# Substitutions in a minibinder against a TerB family protein

A phenylalanine, set among aliphatic side chains and bordered by charged ones, marked the largely helical site on the target, a tellurite resistance TerB family protein from Bacteroidota. All structures and binding outcomes here were predictions, with no laboratory measurement behind them.

Target sequence: MGIFDKFFKNASSESKFVYTPKSEQEAWVAILYACAGAEGNVSDVEIEKISSVVVLKTLFNPYKTQLVPTLFKPVIDAFKQVGSKALIDSSAPLIADENKATLFCLVFDLLLADGTLGEGEKEIAEYLIEKLNLDSGIAEKIIEVLLIKNKYAVVIRG

Starting binder, 91 residues: SKDIYVRIAKVLYRTYLAQALRNGDISEEEFEEKEELFDMAEEKFKAIMEVAEEDDSEEAEEKEAKLMEELEEILPEDEIISEIFNSLAKL

Modelled complex:
């Protein structure tokens, strides 16, 4: 916080819009969406992969047909306002310790499945590891295995 | 616009149907029927949104009401589809 912040409460007000997930499930969607959107837009392919996580994990069963209004809408609205890192900042504290490795695995798999790993995606993955306080040994194993799994991934443009 | 949320709902529903088919909870015939039903509901819902954005004329209100009636005839055929579109309408 710079010396002029008390006089010019503009960009450094930094929390003109405050996003706070209402549940761990919302925080999962926020982190997946934030990481997918690290380089700007979230593609239809990325939305499909995030949706698959949500439908196929029993963690989300209580939301069923309410997934869009309860989880996706608040996340997407917040992403437009504050971007990827802010979503991770507010969401990471809600992730249960026993779930952090699983979530990172799903995020990194998502980032690799859409083609080559861009610099923005590398940066956001590193940021997520930090904010989850994920054990570096576990993170390295996940990265190694998923690079093996995603060898020869089809590059999808658009 | 609600277009992105309709797209997400479609992906979610299609993913659910694919899982149900794989699990043997529905037949291939049921899968195709439900896909078609969702597409019909989606088409009506999008048409309603488009008319609602044109103007508030009496003609637009009558067109919207007719489309809503058509959608309400579709929705009771599937409880999940009905709940999805009802939730989207509240956005």
């Amino acid at each position: 916080m710079g010396i002029f912040d008390k006089f010019f409460k503009n960009a450094s007000s930094e929390s003109k819009f405050v996003y706070t997930p209402k549940s761990e499930q919302e925080a999962w969607v926020a982190i997946l969406y934030a990481c997918a959107g690290a380089e700007g837009n979230v593609s239809d392919v990325e939305i499909e992969k995030i949706s698959s996580v949500v439908v196929l994990k029993t963690l989300f069963n209580p939301y069923k047909t309410q997934l869009v209004p309860t989880l996706f809408k608040p996340v997407i609205d917040a992403f437009k306002q504050v971007g990827s890192k802010a979503l991770i900042d507010s969401s990471a504290p809600l992730i249960a310790d026993e779930n952090k490795a699983t979530l990172f695995c799903l995020v990194f798999d998502l980032l690799l499945a859409d083609g080559t790993l861009g610099e923005g995606e590398k940066e956001i993955a590193e940021y997520l590891i930090e904010k989850l306080n994920l054990d570096s040994g576990i993170a390295e194993k996940i990265i190694e295995v998923l690079l093996i799994k995603n060898k020869y991934a089809v590059v999808i443009r658009g | 616009s609600k277009d992105i949320y309709v797209r997400i709902a479609k992906v979610l529903y299609r993913t659910y149907l694919a899982q149900a088919l794989r699990n043997g909870d529905i037949s291939e015939e049921e899968f195709e029927e439900k896909e078609e039903l969702f597409d019909m509901a989606e088409e009506k819902f999008k048409a309603i949104m488009e008319v609602a954005e044109e103007d508030d004329s009496e003609e637009a209100e009558e067109k919207e009401a007719k489309l809503m009636e058509e959608l309400e005839e579709i929705l009771p055929e599937d409880e999940i589809i009905s709940e999805i579109f009802n939730s989207l309408a509240k956005l």

From the binder's first helix, Ile8 touched that phenylalanine, target Phe72, while the fourth helix and the chain's end lay near target Thr65 and Pro69. Each variant was compared with the working design, meaning the best one so far.

## Ile4→Glu

Ile4→Glu was expected to make little difference. In the first helix, glutamate kept isoleucine's contact with target Ile76 and added a salt bridge to target Lys80. Pairing charges means stripping water from them, which may have cancelled the gain. Isoleucine stayed.

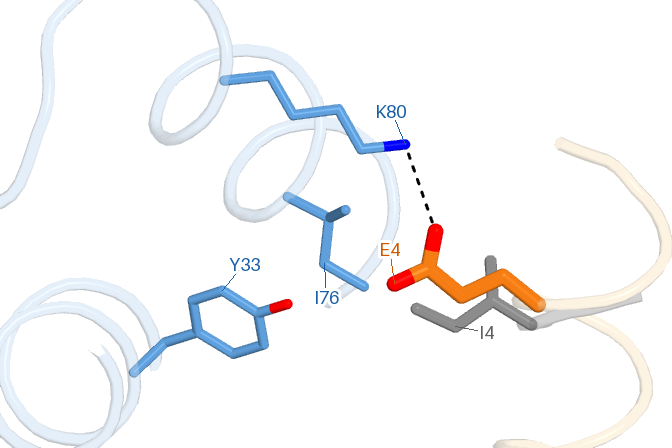
Ile4→Glu, with the old side chain in gray, the new one in orange, and target Tyr33, Ile76 and Lys80 in blue. Throughout, dashed lines are the polar contacts of just the one model drawn; the description keeps to bonds found in a majority of the models.

## Tyr5→Arg

Tyr5→Arg was expected to hurt badly. This first-helix tyrosine had rested against target Val68, Lys73 and Ile76 and hydrogen-bonded to Asp77. The variant could not be placed reliably, so its contacts were unknown, though a positive charge plausibly suited neither the nonpolar patch nor the lysine.

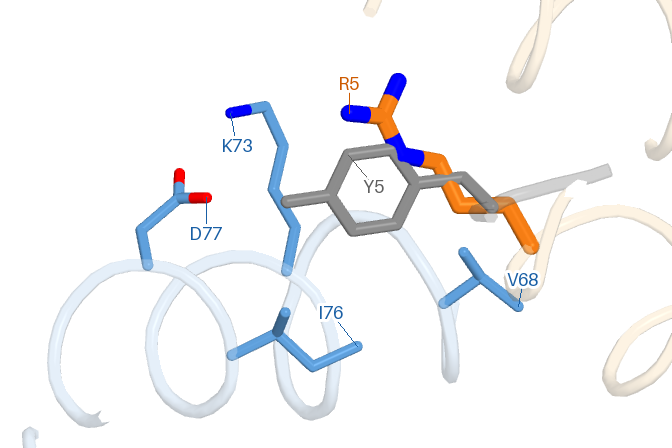
Tyr5→Arg with target Val68, Lys73, Ile76 and Asp77.

## Ile8→Arg

One helical turn along, Ile8→Arg was also expected to hurt severely. Isoleucine had nestled among target Ile47, Val68 and Phe72, whereas arginine yielded no trustworthy arrangement. The cost of burying a long, charged side chain there was a likely cause.

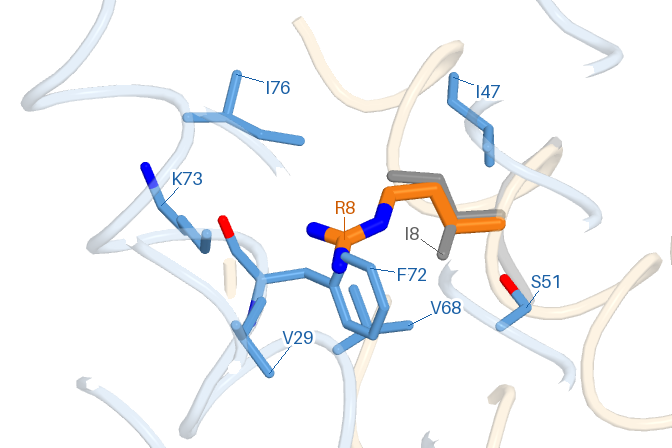
Ile8→Arg laid onto the earlier design's pose, with target residues including Ile47, Val68 and Phe72.

## Leu12→Gln

With Leu12→Gln, binding was expected to stay about level. Glutamine preserved this first-helix position's contacts with target Val55 and Leu67, left Ser51, and hydrogen-bonded to the Lys64 backbone. Binder Arg7 gained a salt bridge to target Glu48, while binder Tyr5 lost its bond to target Asp77. These exchanges apparently balanced, and leucine remained.

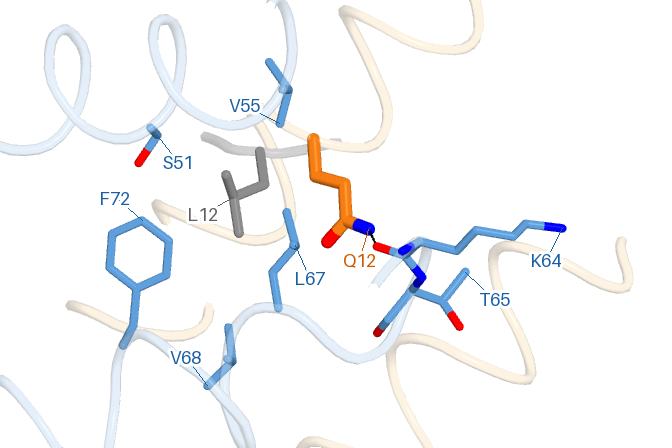
Leu12→Gln near target Ser51, Val55, Lys64 and Leu67.

## Leu91→Ser

Leu91→Ser, in the binder's terminal loop, was expected to hurt greatly. Leucine had spanned target Pro69 and Lys73, but serine reached only the lysine. Nonpolar cover for the proline ring seemed to matter, even from the chain's last residue.

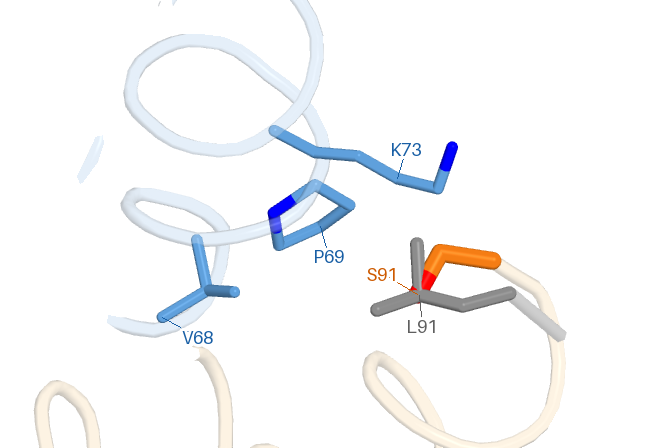
Leu91→Ser beside target Val68, Pro69 and Lys73.

## Ile8→Met

The expectation for Ile8→Met was that it would hurt. Methionine still met target Ile47 and Phe72 but traded Val68 for Ile76. Since both side chains are nonpolar, isoleucine's advantage probably lay in its compact, branched shape.

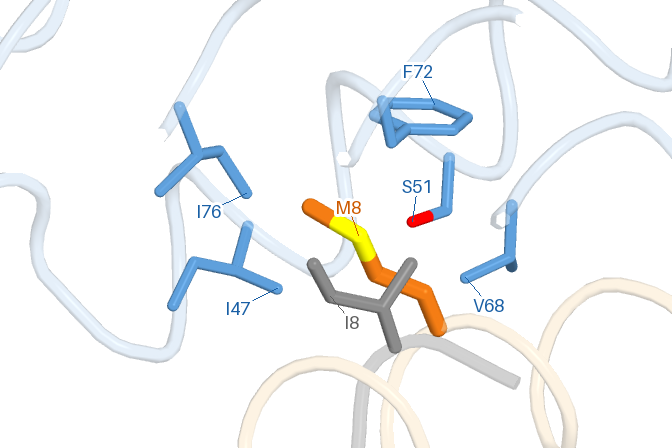
Ile8→Met among target Ile47, Val68, Phe72 and Ile76.

## Tyr5→Gly

Removing a side chain through Tyr5→Gly was expected to hurt substantially. Glycine only grazed target Val68 and lost Lys73, Ile76 and Asp77. A new salt bridge from binder Arg7 to target Glu48 did not compensate. Glycine's flexibility may also have weakened the helix.

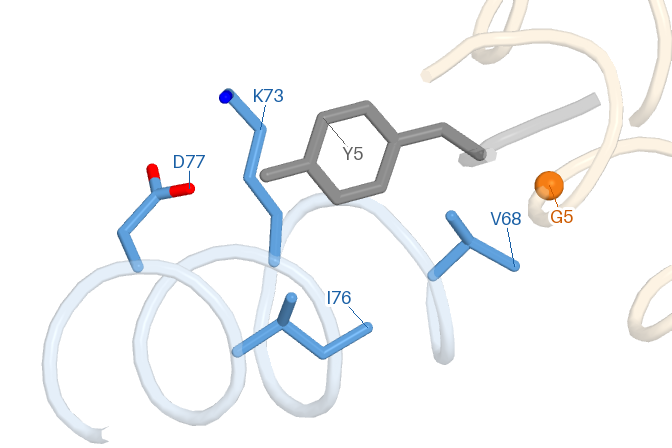
Tyr5→Gly opposite target Val68, Lys73, Ile76 and Asp77.

## Tyr5→Asp

Tyr5→Asp was likewise expected to hurt a great deal. No dependable complex emerged, leaving the explanation to chemistry: short, charged aspartate probably could not replace the ring against target Val68 and Ile76, and target Asp77 may have repelled it.

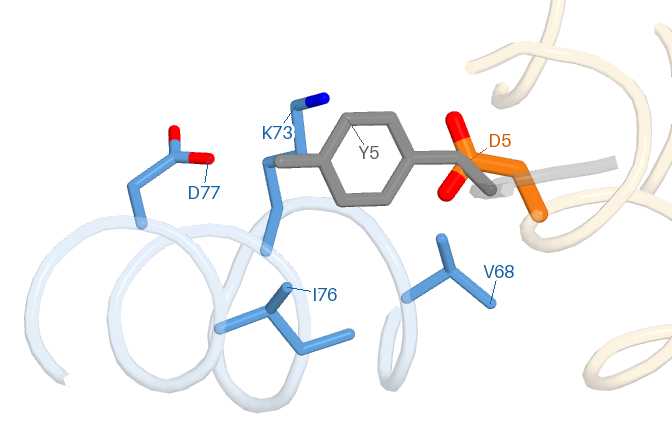
Tyr5→Asp with target Val68, Lys73, Ile76 and Asp77.

## Tyr5→Phe

Tyr5→Phe was expected neither to help nor to hurt appreciably. Phenylalanine retained the packing against target Val68, Lys73 and Ile76 without the hydrogen bond to Asp77. Because only the hydroxyl differed, the comparison suggested that the ring supplied most of tyrosine's value. The working design kept tyrosine.

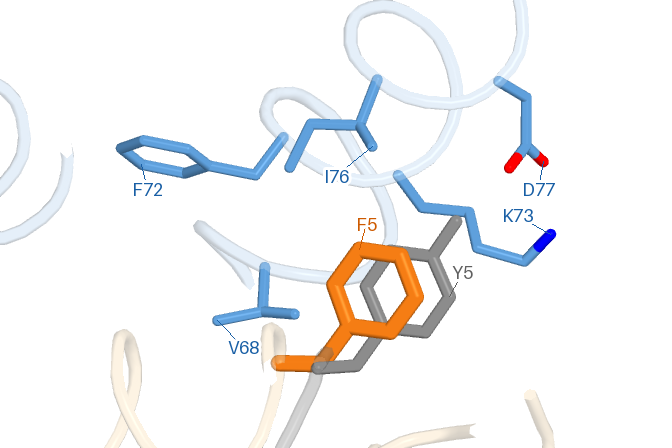
Tyr5→Phe alongside target Val68, Phe72, Lys73, Ile76 and Asp77.

## Ile84→Asp

In the fourth helix, Ile84→Asp was expected to hurt sharply. Isoleucine had leaned on target Thr65, whereas aspartate merely brushed the stretch from Thr65 to Val68. Binder Glu83 also lost its hydrogen bond to target Thr65, and binder Ile8 its contact with target Val68, suggesting that the charge unsettled its surroundings.

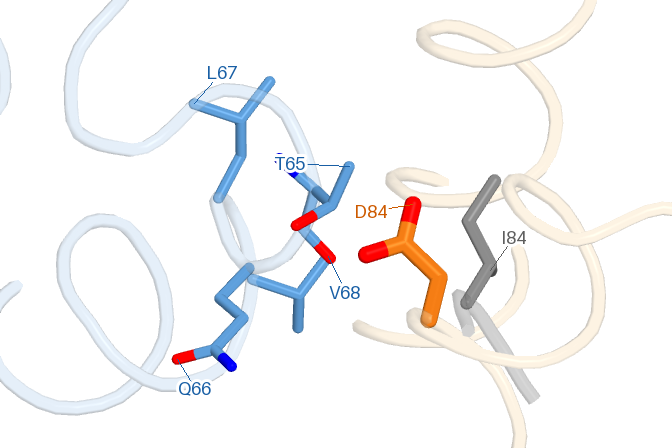
Ile84→Asp near target Thr65, Gln66, Leu67 and Val68.

## Tyr5→Val

Tyr5→Val was expected to hurt heavily. Of tyrosine's partners, valine reached only target Val68. Taken together, the variants at this position implied a need for a broad aromatic surface, which neither small nor charged residues provided. The starting sequence was still the working design.

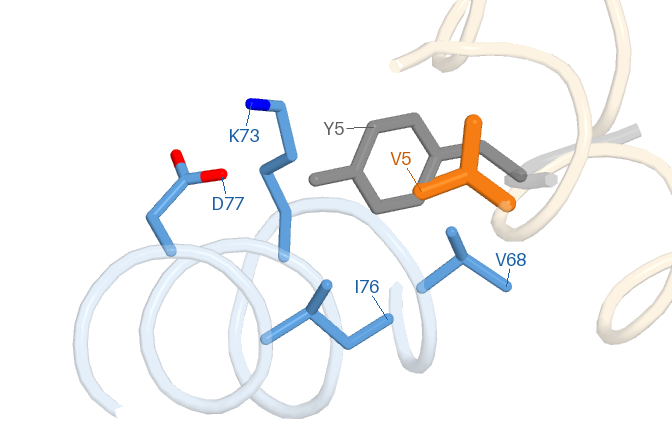
Tyr5→Val facing target Val68, Lys73, Ile76 and Asp77.

## Ser87→Asn

Ser87→Asn was expected to help, and it entered the working design. Like serine, asparagine lay against target Pro69 from the fourth helix, but its longer amide side chain came with a hydrogen bond to the target Thr65 backbone, a plausible source of the gain.

Other contacts shifted too. Binder Arg7 formed a salt bridge with target Glu48, and binder Val11 reached target Ser52. Meanwhile, binder Tyr5, Leu12 and Leu88 parted from target Asp77, Ser51 and Val68, respectively.

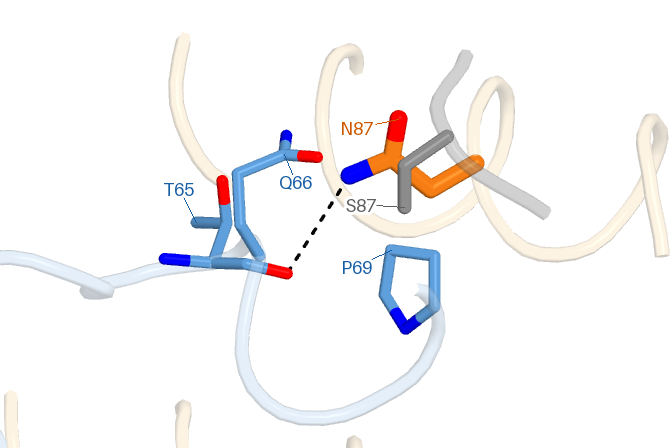
Ser87→Asn beside target Thr65, Gln66 and Pro69.

## Ile4→Phe

On this new background, Ile4→Phe was expected to hurt and was dropped. Isoleucine by now touched target Ile47 and Ile76; phenylalanine kept both and added Tyr33. Binder Leu12 and Gln19 gained packing, but binder Arg7, Ile8 and Val11 lost target Glu48, Val68 and Ser52, respectively. The bulky ring may have nudged the helix into a poorer fit.

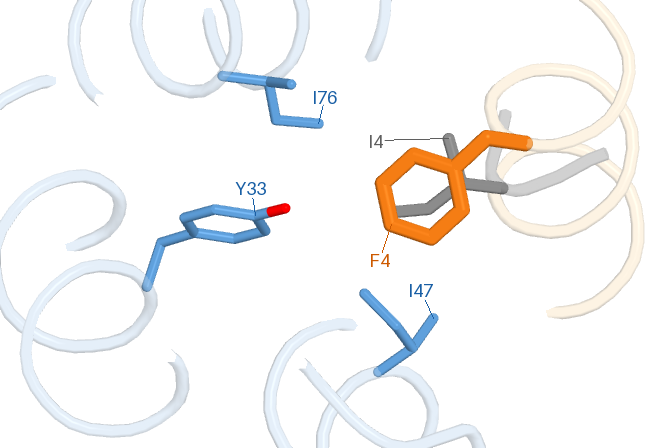
Ile4→Phe with target Tyr33, Ile47 and Ile76.

## Val11→Ser

Val11→Ser was expected to help and was carried forward alongside Asn87. From the first helix, valine had pressed against target Glu48, Ser51 and Ser52, all polar. Serine instead hydrogen-bonded to Ser51, which probably suited that surface better.

Binder Tyr5 regained its bond to target Asp77, and binder Leu12 its contact with target Ser51. Binder Arg7 bonded to the target Val42 backbone while giving up packing on Asp44 and the Glu48 salt bridge, and binder Ile4 left target Ile47. Some benefit may have come from this wider resettling.

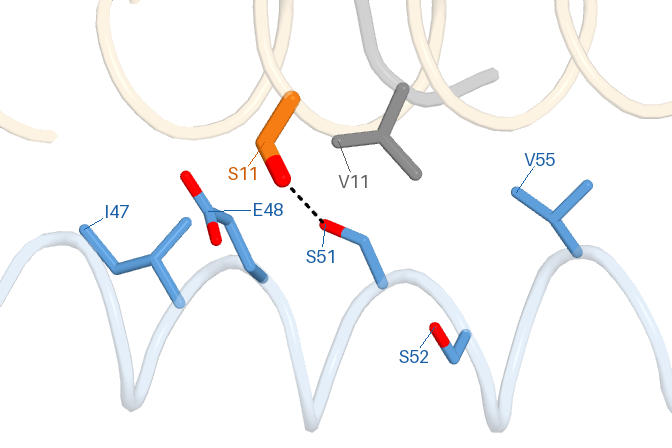
Val11→Ser near target Glu48, Ser51 and Ser52.

## Thr15→His

Little change was expected from Thr15→His. This first-helix threonine had contacted target Ser51, Val55 and Leu56. Histidine exchanged Leu56 for Ser52 and hydrogen-bonded to the side chain and backbone of target Glu48, which also gained a bond from binder Ser11. The contacts did not explain why the added bonds brought no advantage. Threonine stayed.

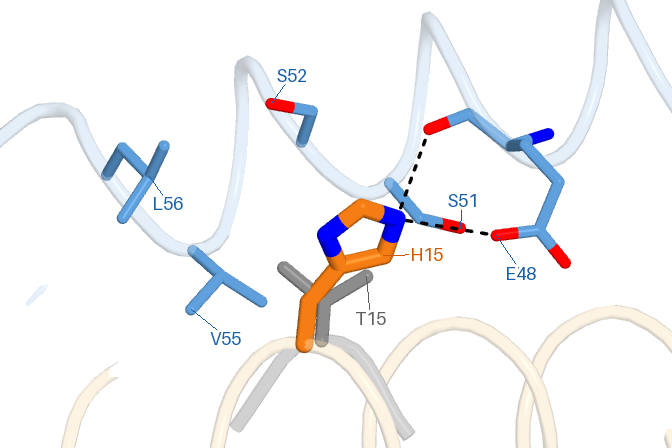
Thr15→His with target Glu48, Ser51, Ser52, Val55 and Leu56.

## Ser87→Asn/Val11→Ser

The best design overall carried Ser87→Asn/Val11→Ser, a combination expected to help greatly relative to the start, and its interface was modelled with confidence.

Final sequence: SKDIYVRIAKSLYRTYLAQALRNGDISEEEFEEKEELFDMAEEKFKAIMEVAEEDDSEEAEEKEAKLMEELEEILPEDEIISEIFNNLAKL

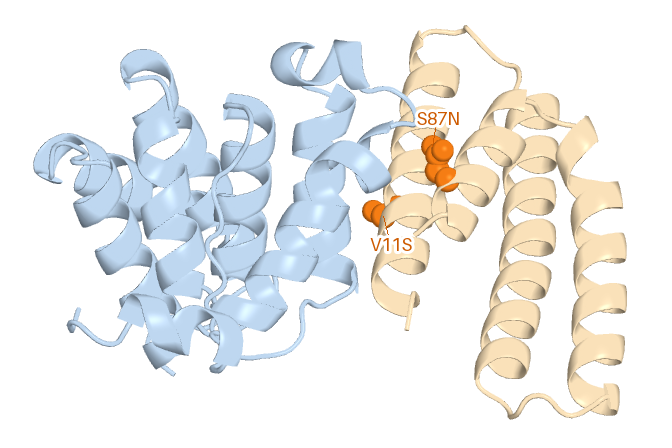
The whole final complex, with the target in pale blue, the binder in pale orange, and the side chains from Ser87→Asn/Val11→Ser as orange spheres.

## What the target wanted from a binder

The predictions favored well-fitted nonpolar anchors: an aromatic ring at binder position 5 across target Val68, Lys73 and Ile76, isoleucine at 8 against target Ile47 and Phe72, and leucine at 91 over target Pro69. Isoleucine was also strongly preferred to aspartate at 84, although it was not among the final contacts.

Around those anchors, they favored small hydrogen-bonding residues, with binder Ser11 meeting target Ser51 and binder Asn87 meeting the target Thr65 backbone. The binder tolerated glutamate at 4, glutamine at 12 and histidine at 15, but their added polar contacts brought no predicted gain.

The predictions argued against charge at binder positions 5 and 8, small residues at 5 or 91, methionine at 8 and phenylalanine at 4.